# A nanobody at the strand edge of a DUF1292 protein

A phenylalanine on one of the target's strands sat beside leucines, forming an oily patch in an otherwise largely acidic site. That target was a DUF1292 domain-containing protein from Paenibacillaceae, and the binder was a nanobody. Every structure and binding change we will discuss came from a computer's predictions, and none was measured.

The target: MSSEDRAGTPERQSELRSRYGRQLALVSEDGSEEMYAIAAEYRLDGQVYAALQTSAMKKQDELAFFRVVPKEDGDFELDAVTDEDEWEAVAEAYDELLFSEEERS

The starting nanobody: ELQLVESGGGLVQAGGSLTVSCAASGFTFSTSDMGWSRQAPGKERELVAAIDSGGSTNYADTVKGRFTISRDNAKNTLYLQMNSLKPEDTAMYYCAKLTRSPGFIIAYWGQGTQVTVSG

Here is the predicted structure of the unmutated complex.
């Protein structure tokens, strides 16, 4: 099995949250803004991802996943995860984070 | 530590003018795109004015011709001059640091300053 078929263990991160707090806005081309909660931030196989969710998406139990790309001066770019295989791996890692937090010994 | 601190909000009569300011720190202001967003009661937050690092401006149609965004890179300060104010301009006004990403802009806001237009 290639390493891509068996993603590593996700590790929680907090760089976006530390810089921006619990939410951020994405602004579309028409100037409208949507507030996204930062539902999770985690590293998977060396790449940091963010799971973002509007209140409308939360009602539909939906998430949008982004690669968190560091920029100069501590800024971040978000690059939407559109590749189907990457999306599934990132979504599975998200579910794994939630499961491990709810698991009781 | 990125910080945006808005000030200058208040109560103003319709037809009046008001300037709000934003003190910025924790990032390189002179190379950043900046903007002002607002959120009126019961409405979605909207970006109403933007200014890029080169000084080019863009405005929402609802404020064009009445609002002027400007920046003072030496003082790390962003301004919004609001003229011909209407009751529908009543909103919390947020200074925004804007970061371009593929397909959208990320906005980070300060805590906001309240502008209330009576009349």
């Amino acid at each position: 099995m290639s390493s891509e078929d068996r993603a590593g263990t996700p590790e929680r991160q907090s760089e976006l949250r530390s810089r921006y707090g619990r939410q951020l806005a994405l602004v579309s081309e028409d100037g409208s803004e949507e507030m996204y909660a930062i539902a999770a931030e985690y590293r998977l196989d060396g790449q940091v991802y963010a799971a973002l969710q509007t209140s409308a998406m939360k009602k539909q139990d939906e998430l949008a996943f982004f690669r968190v790309v560091p920029k100069e001066d501590g800024d971040f770019e978000l690059d939407a995860v559109t590749d189907e295989d990457e999306w599934e791996a990132v979504a599975e890692a998200y579910d794994e984070l939630l499961f491990s937090e709810e698991e009781r010994s | 530590e990125l910080q945006l601190v808005e000030s200058g909000g208040g109560l103003v009569q319709a037809g009046g003018s008001l300037t709000v300011s934003c003190a910025a720190s924790g990032f390189t202001f002179s190379t950043s795109d900046m903007g002002w967003s607002r959120q009126a009661p019961g409405k979605e937050r909207e970006l109403v004015a933007a200014i890029d690092s080169g000084g080019s401006t863009n405005y929402a149609d609802t404020v064009k011709g009445r609002f002027t965004i400007s920046r003072d890179n030496a003082k790390n300060t962003l301004y919004l001059q609001m003229n011909s104010l209407k009751p529908e301009d009543t909103a919390m006004y947020y200074c925004a640091k804007l970061t371009r990403s593929p397909g959208f802009i990320i906005a980070y806001w300060g805590q906001g300053t309240q502008v209330t237009v009576s009349g």

Numbering ran sequentially along each chain, not by an antibody scheme. The nanobody's third binding loop, CDR3, paired its backbone with target A25 and V27 and reached that phenylalanine, F66. Its framework met target E33, and its first loop, CDR1, approached target D73. Each design made replacements in the parent sequence, meaning the best nanobody so far.

## S32N

We begin in CDR1, where S32, which had no steady target contact, became asparagine. Predicted binding was essentially unchanged. The longer amide only grazed target D73 and D75, probably too lightly to matter, and the parent sequence kept serine.

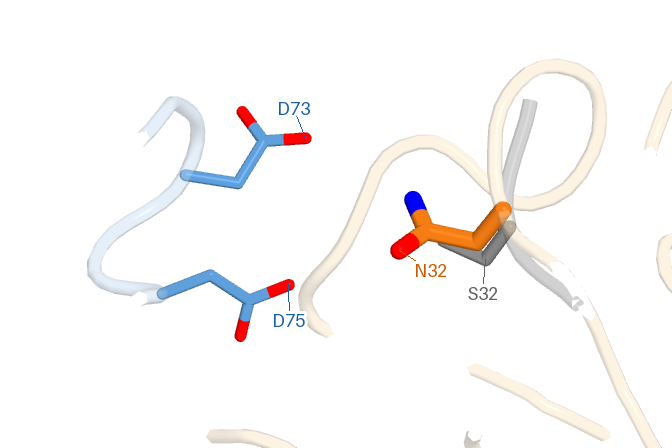
S32N near target D73 and D75, with the old side chain gray, the new one orange and target residues blue. These views use one predicted model apiece and draw its polar contacts as dashes; only those that persist from model to model count as bonds in the text.

## T28L

Nearby, T28 made a backbone hydrogen bond to target D73. Its replacement by leucine was predicted to be harmless but no improvement, so it was not kept. Leucine rested against D73 without the hydrogen bond, apparently an even trade.

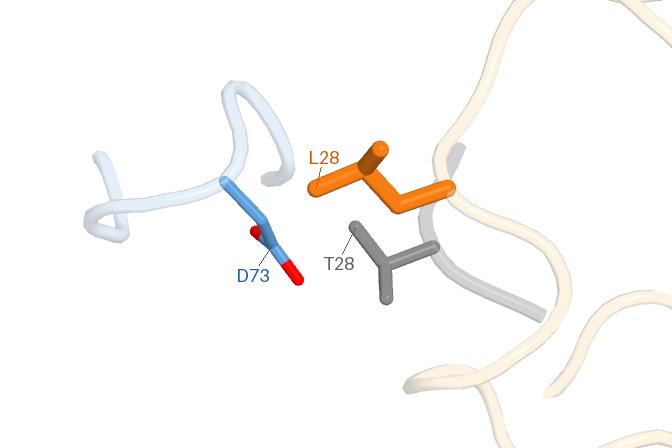
T28L beside target D73.

## T28R

The same threonine, with its backbone bond to target D73, next became arginine. The modelled interface improved, and R28 entered the parent sequence. Arginine only brushed D73, so direct contacts did not explain the gain. Attraction between its positive charge and the acidic surface, which leucine could not offer, was a plausible reason.

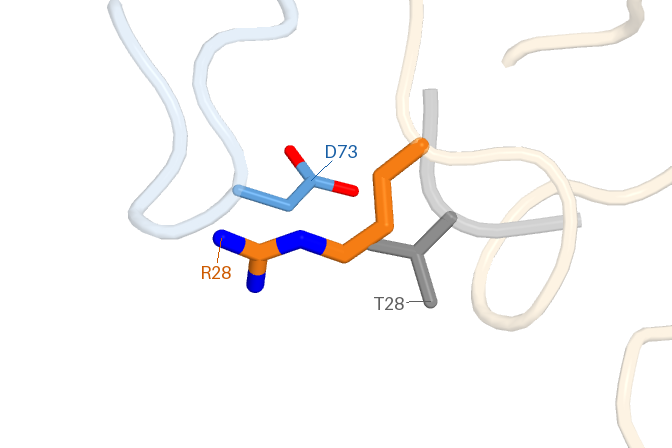
T28R beside target D73.

## I105T + Y108R

Now to CDR3. I105, which lay against target V27 and paired with its backbone, became threonine, while Y108, which touched target Y20 and L24, became arginine. Predicted binding was reduced, and the pair was dropped.

T105 kept the backbone bond but lost the packing. R108 touched target Y20 and hydrogen-bonded to the backbone of target R19, bringing like charges together. Repulsion or lost hydrophobic contact may have outweighed a new salt bridge from binder K97 to target D73, but neither replacement could be singled out.

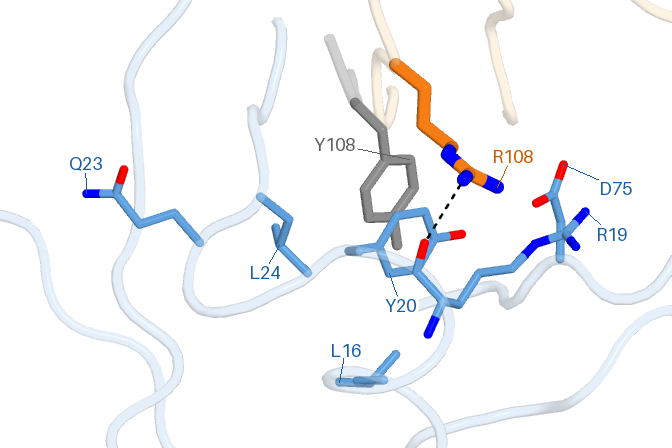
Y108R among target residues including R19, Y20 and L24.

## A107G

A107, whose backbone paired with target A25, became glycine. This replacement was predicted to be harmful, and alanine stayed. The backbone bond survived, although binder K97 now sat near the positive charge of target R19. Glycine's flexibility may have made the paired strand costlier to hold in place.

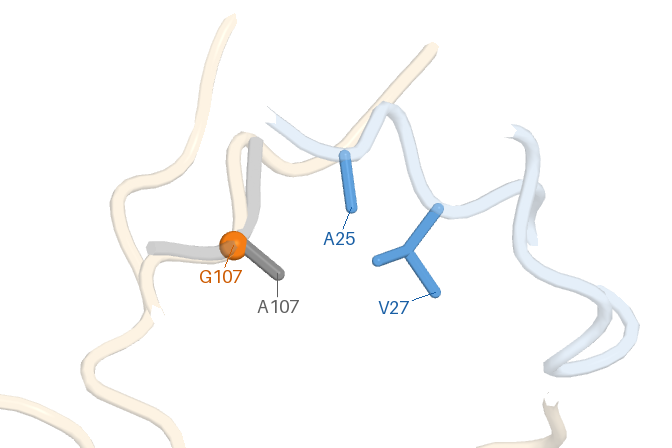
A107G opposite target A25 and V27.

## P102G

Glycine also replaced P102, a CDR3 residue in light contact with target E77, L78 and D79. The modelled interface deteriorated sharply, and proline stayed. The nanobody could no longer be placed reliably, leaving no contacts to interpret. Perhaps glycine gave the loop too much freedom.

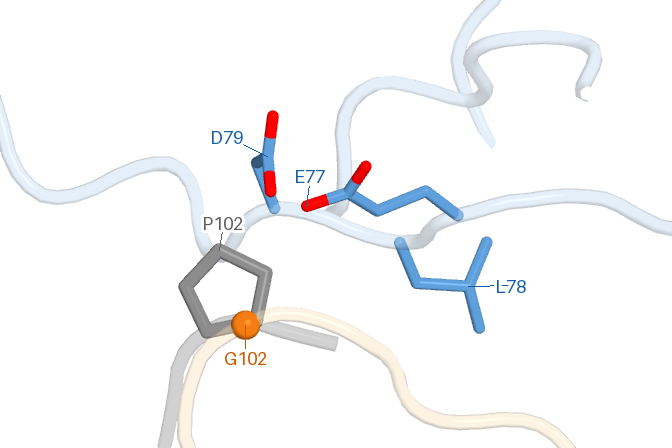
P102G near target E77, L78 and D79.

## F104S

Binder F104 nestled against the oily patch of target L26, F66 and L78. With serine in its place, predicted binding was greatly reduced, and the design was set aside. Serine merely skimmed target L26, V27 and L78 and no longer reached F66. A small polar group presumably could not cover the surface that the ring had buried.

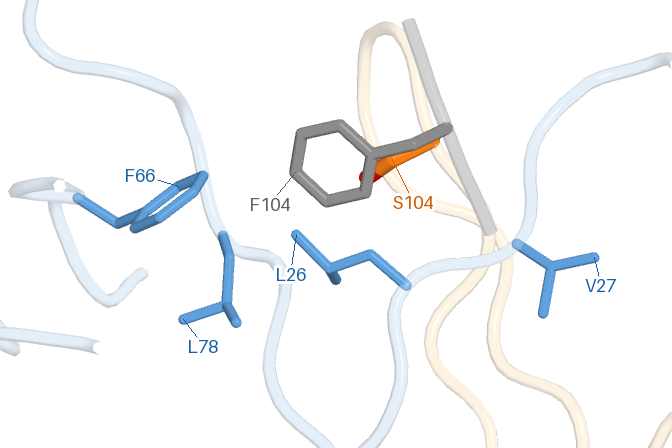
F104S with target L26, V27, F66 and L78.

## I105Y

Next door, tyrosine replaced I105, which had both packing and a backbone bond with target V27. Predicted binding was improved, and Y105 joined R28 in the parent sequence.

Tyrosine kept only the backbone bond, so its own contacts did not explain the result. Elsewhere, binder R100 gained a backbone hydrogen bond to target K71 and binder P102 settled against target E77, although binder T99 lost its hydrogen bond to target D75 and binder K97 neared target R19. The benefit may have come from a shift in how the loop sat.

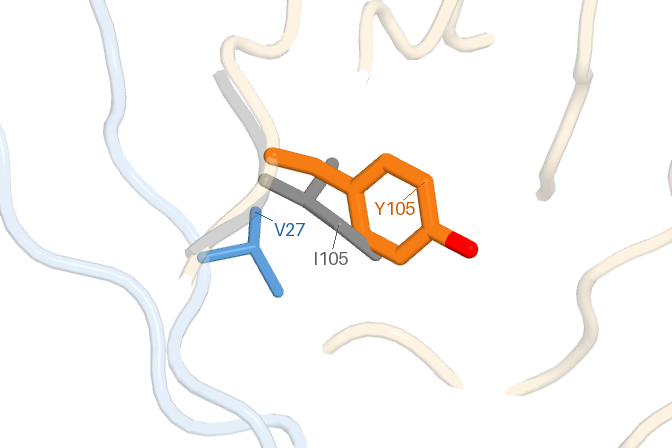
I105Y beside target V27.

## K97Y + P102Y

Tyrosines replaced both K97, which formed a salt bridge with target D75 while lying near target R19, and P102, which leaned on target E77. The pair was predicted to be very harmful and was not kept.

Y97 hydrogen-bonded to target D75 and Y102 to target E77, and both rings found packing. Yet the salt bridge was gone, as was the bond from binder R100 to target K71. Lost charge pairing or a distorted loop could have been responsible.

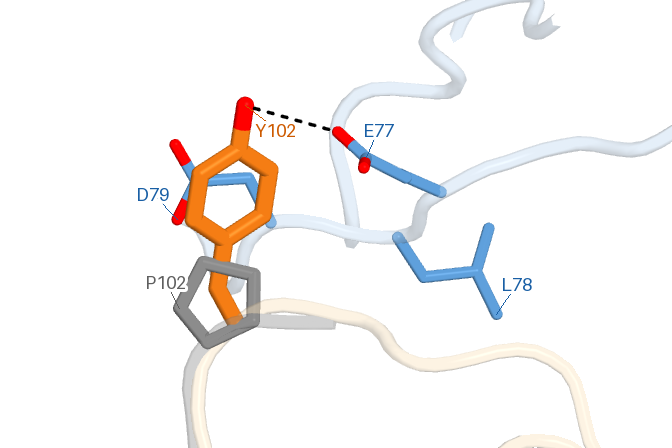
P102Y near target E77, L78 and D79.

## R28T + I106V

R28, by now salt-bridged to target D73, returned to threonine, and I106, which touched target Y20, L24 and L78, shrank to valine. The modelled interface deteriorated, so the parent sequence stood.

V106 kept the same partners, whereas T28 hardly reached target D73 and binder R100 lost its bond to target K71. That fitted the earlier advantage of arginine, though a cost from the smaller valine could not be excluded.

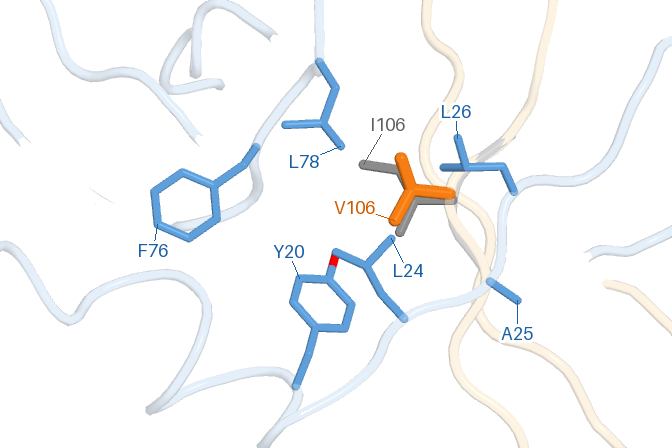
I106V among target residues including Y20, L24 and L78.

## T99I

T99 in CDR3, resting on target D75, became isoleucine. Predicted binding stayed about the same, and threonine was retained. I99 touched target Y20 and K71 as well as D75, but binder I106 lost contact with Y20. Packing seemed to have been redistributed without net benefit.

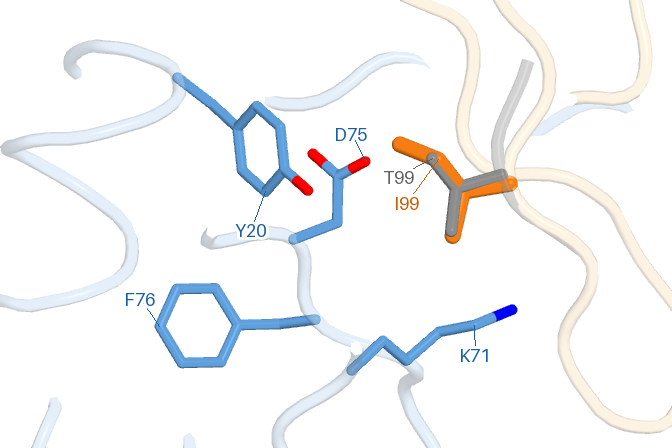
T99I with target Y20, K71, D75 and F76.

## K97P + Y105T

Proline replaced K97, the salt-bridge partner of target D75, and threonine replaced Y105, the backbone partner of target V27. Predicted binding was severely reduced, and both were discarded. No dependable arrangement of the complex emerged. Proline removed a charge and constrained the backbone, either of which might have hurt, but its effect could not be separated from threonine's.

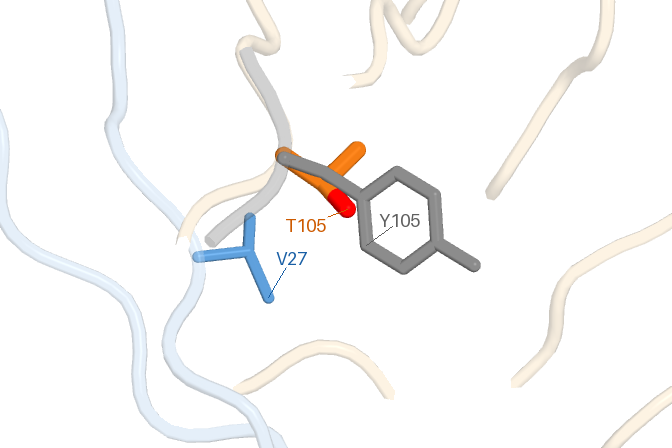
Y105T beside target V27.

## S101A

Binder S101, hydrogen-bonded to the backbone of target L78, became alanine, a difference of one oxygen atom. The replacement was predicted to be highly damaging, and serine stayed. The nanobody's position became uncertain, suggesting that the hydroxyl had pinned this part of CDR3 to the target strand.

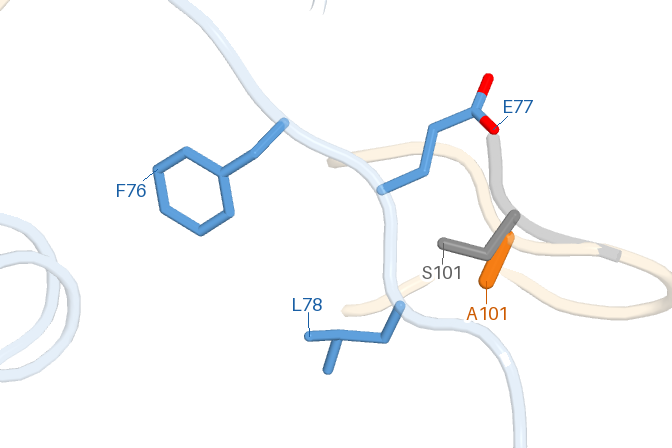
S101A near target F76, E77 and L78.

## P102R

We return to P102, which lay against target E77 and this time became arginine. The modelled interface neither improved nor deteriorated appreciably, and the parent sequence kept proline. Arginine made only glancing contact with target E77, L78 and D79, with no salt bridge. The proline ring thus seemed dispensable, even though glycine had been poorly tolerated.

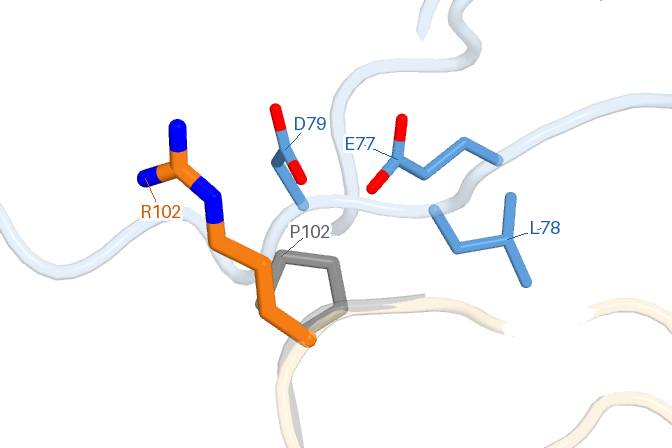
P102R near target E77, L78 and D79.

## G103R + A107W

G103, just in reach of target E29, became arginine, and A107, backbone-paired with target A25, became tryptophan. Predicted binding fell steeply, and the design was dropped. There was no trustworthy placement to inspect. Either bulky side chain might have crowded the interface, or the loop's turn might have needed glycine.

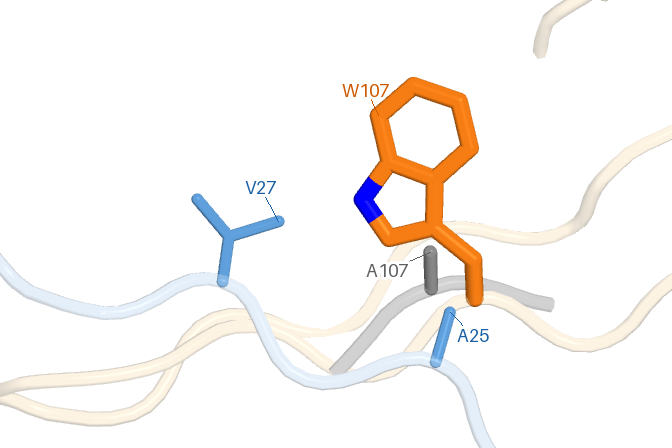
A107W opposite target A25 and V27.

## S32N + Y108I

S32, still without a steady partner, again became asparagine, while Y108, lying on target Y20, became isoleucine. Together they were predicted to be helpful, and both were carried forward.

N32 grazed target D75, and I108 kept the contact with target Y20. Binder L47 gained packing with target G31, binder T99 shifted from target D75 to K71, and binder L2 left target R19. Because S32N alone had been neutral, a compact hydrophobic residue at 108 was the likelier contributor, but that earlier test used a different parent sequence and Y108I was never tried alone.

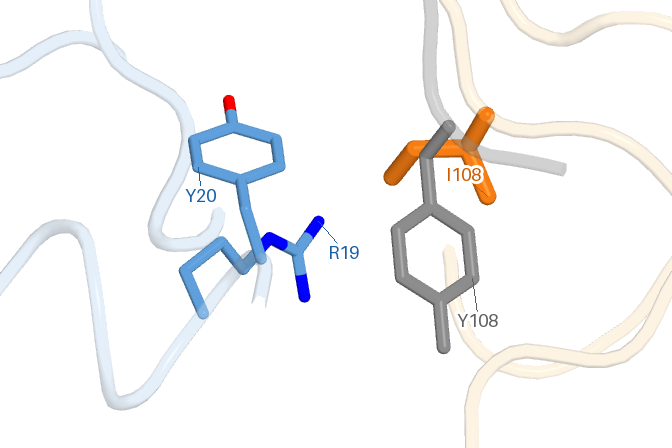
Y108I beside target R19 and Y20.

## T28R + S32N + I105Y + Y108I

These replacements together made the best design, whose predicted binding was greatly improved over the start and whose interface was modelled with confidence.

The final nanobody: ELQLVESGGGLVQAGGSLTVSCAASGFRFSTNDMGWSRQAPGKERELVAAIDSGGSTNYADTVKGRFTISRDNAKNTLYLQMNSLKPEDTAMYYCAKLTRSPGFYIAIWGQGTQVTVSG

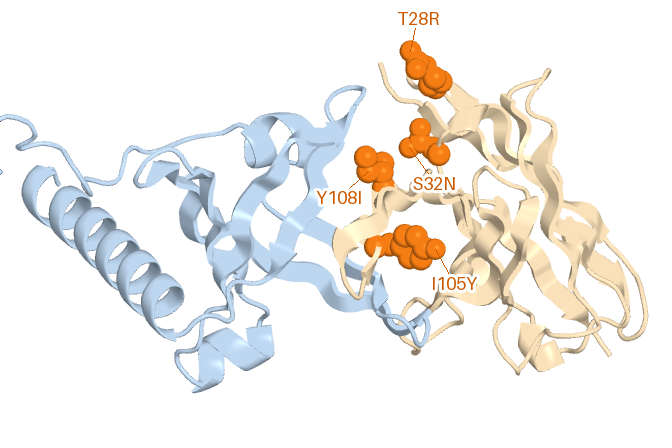
The whole final complex, with the target pale blue, the binder pale orange and side chains that differ from the start as orange spheres.

So what did this target want? The predictions favored a CDR3 whose backbone at 105 and 107 paired with target V27 and A25. They favored a large hydrophobic ring at binder 104 against target L26, F66 and L78, with I106 packing alongside, and a serine hydroxyl at binder 101 for the backbone of target L78. Tyrosine was preferred at binder 105, and isoleucine suited 108, beside target Y20, at least in the company of N32.

The predictions also favored positive side chains facing target D73 and D75, clearly at binder 28 and more tentatively at 97. Framework S37, R45 and W109 met target E33, and framework L47 met target V27 and G31, though none was varied. Binder 99 tolerated isoleucine and 102 tolerated arginine.

The things to avoid, as modelled, were glycine at binder 102 or 107, alanine at 101 and serine at 104. On the weaker evidence of paired replacements, the predictions also disfavored losing K97, threonine at 105, bulk at 103 and 107, and a positive charge at 108 next to target R19.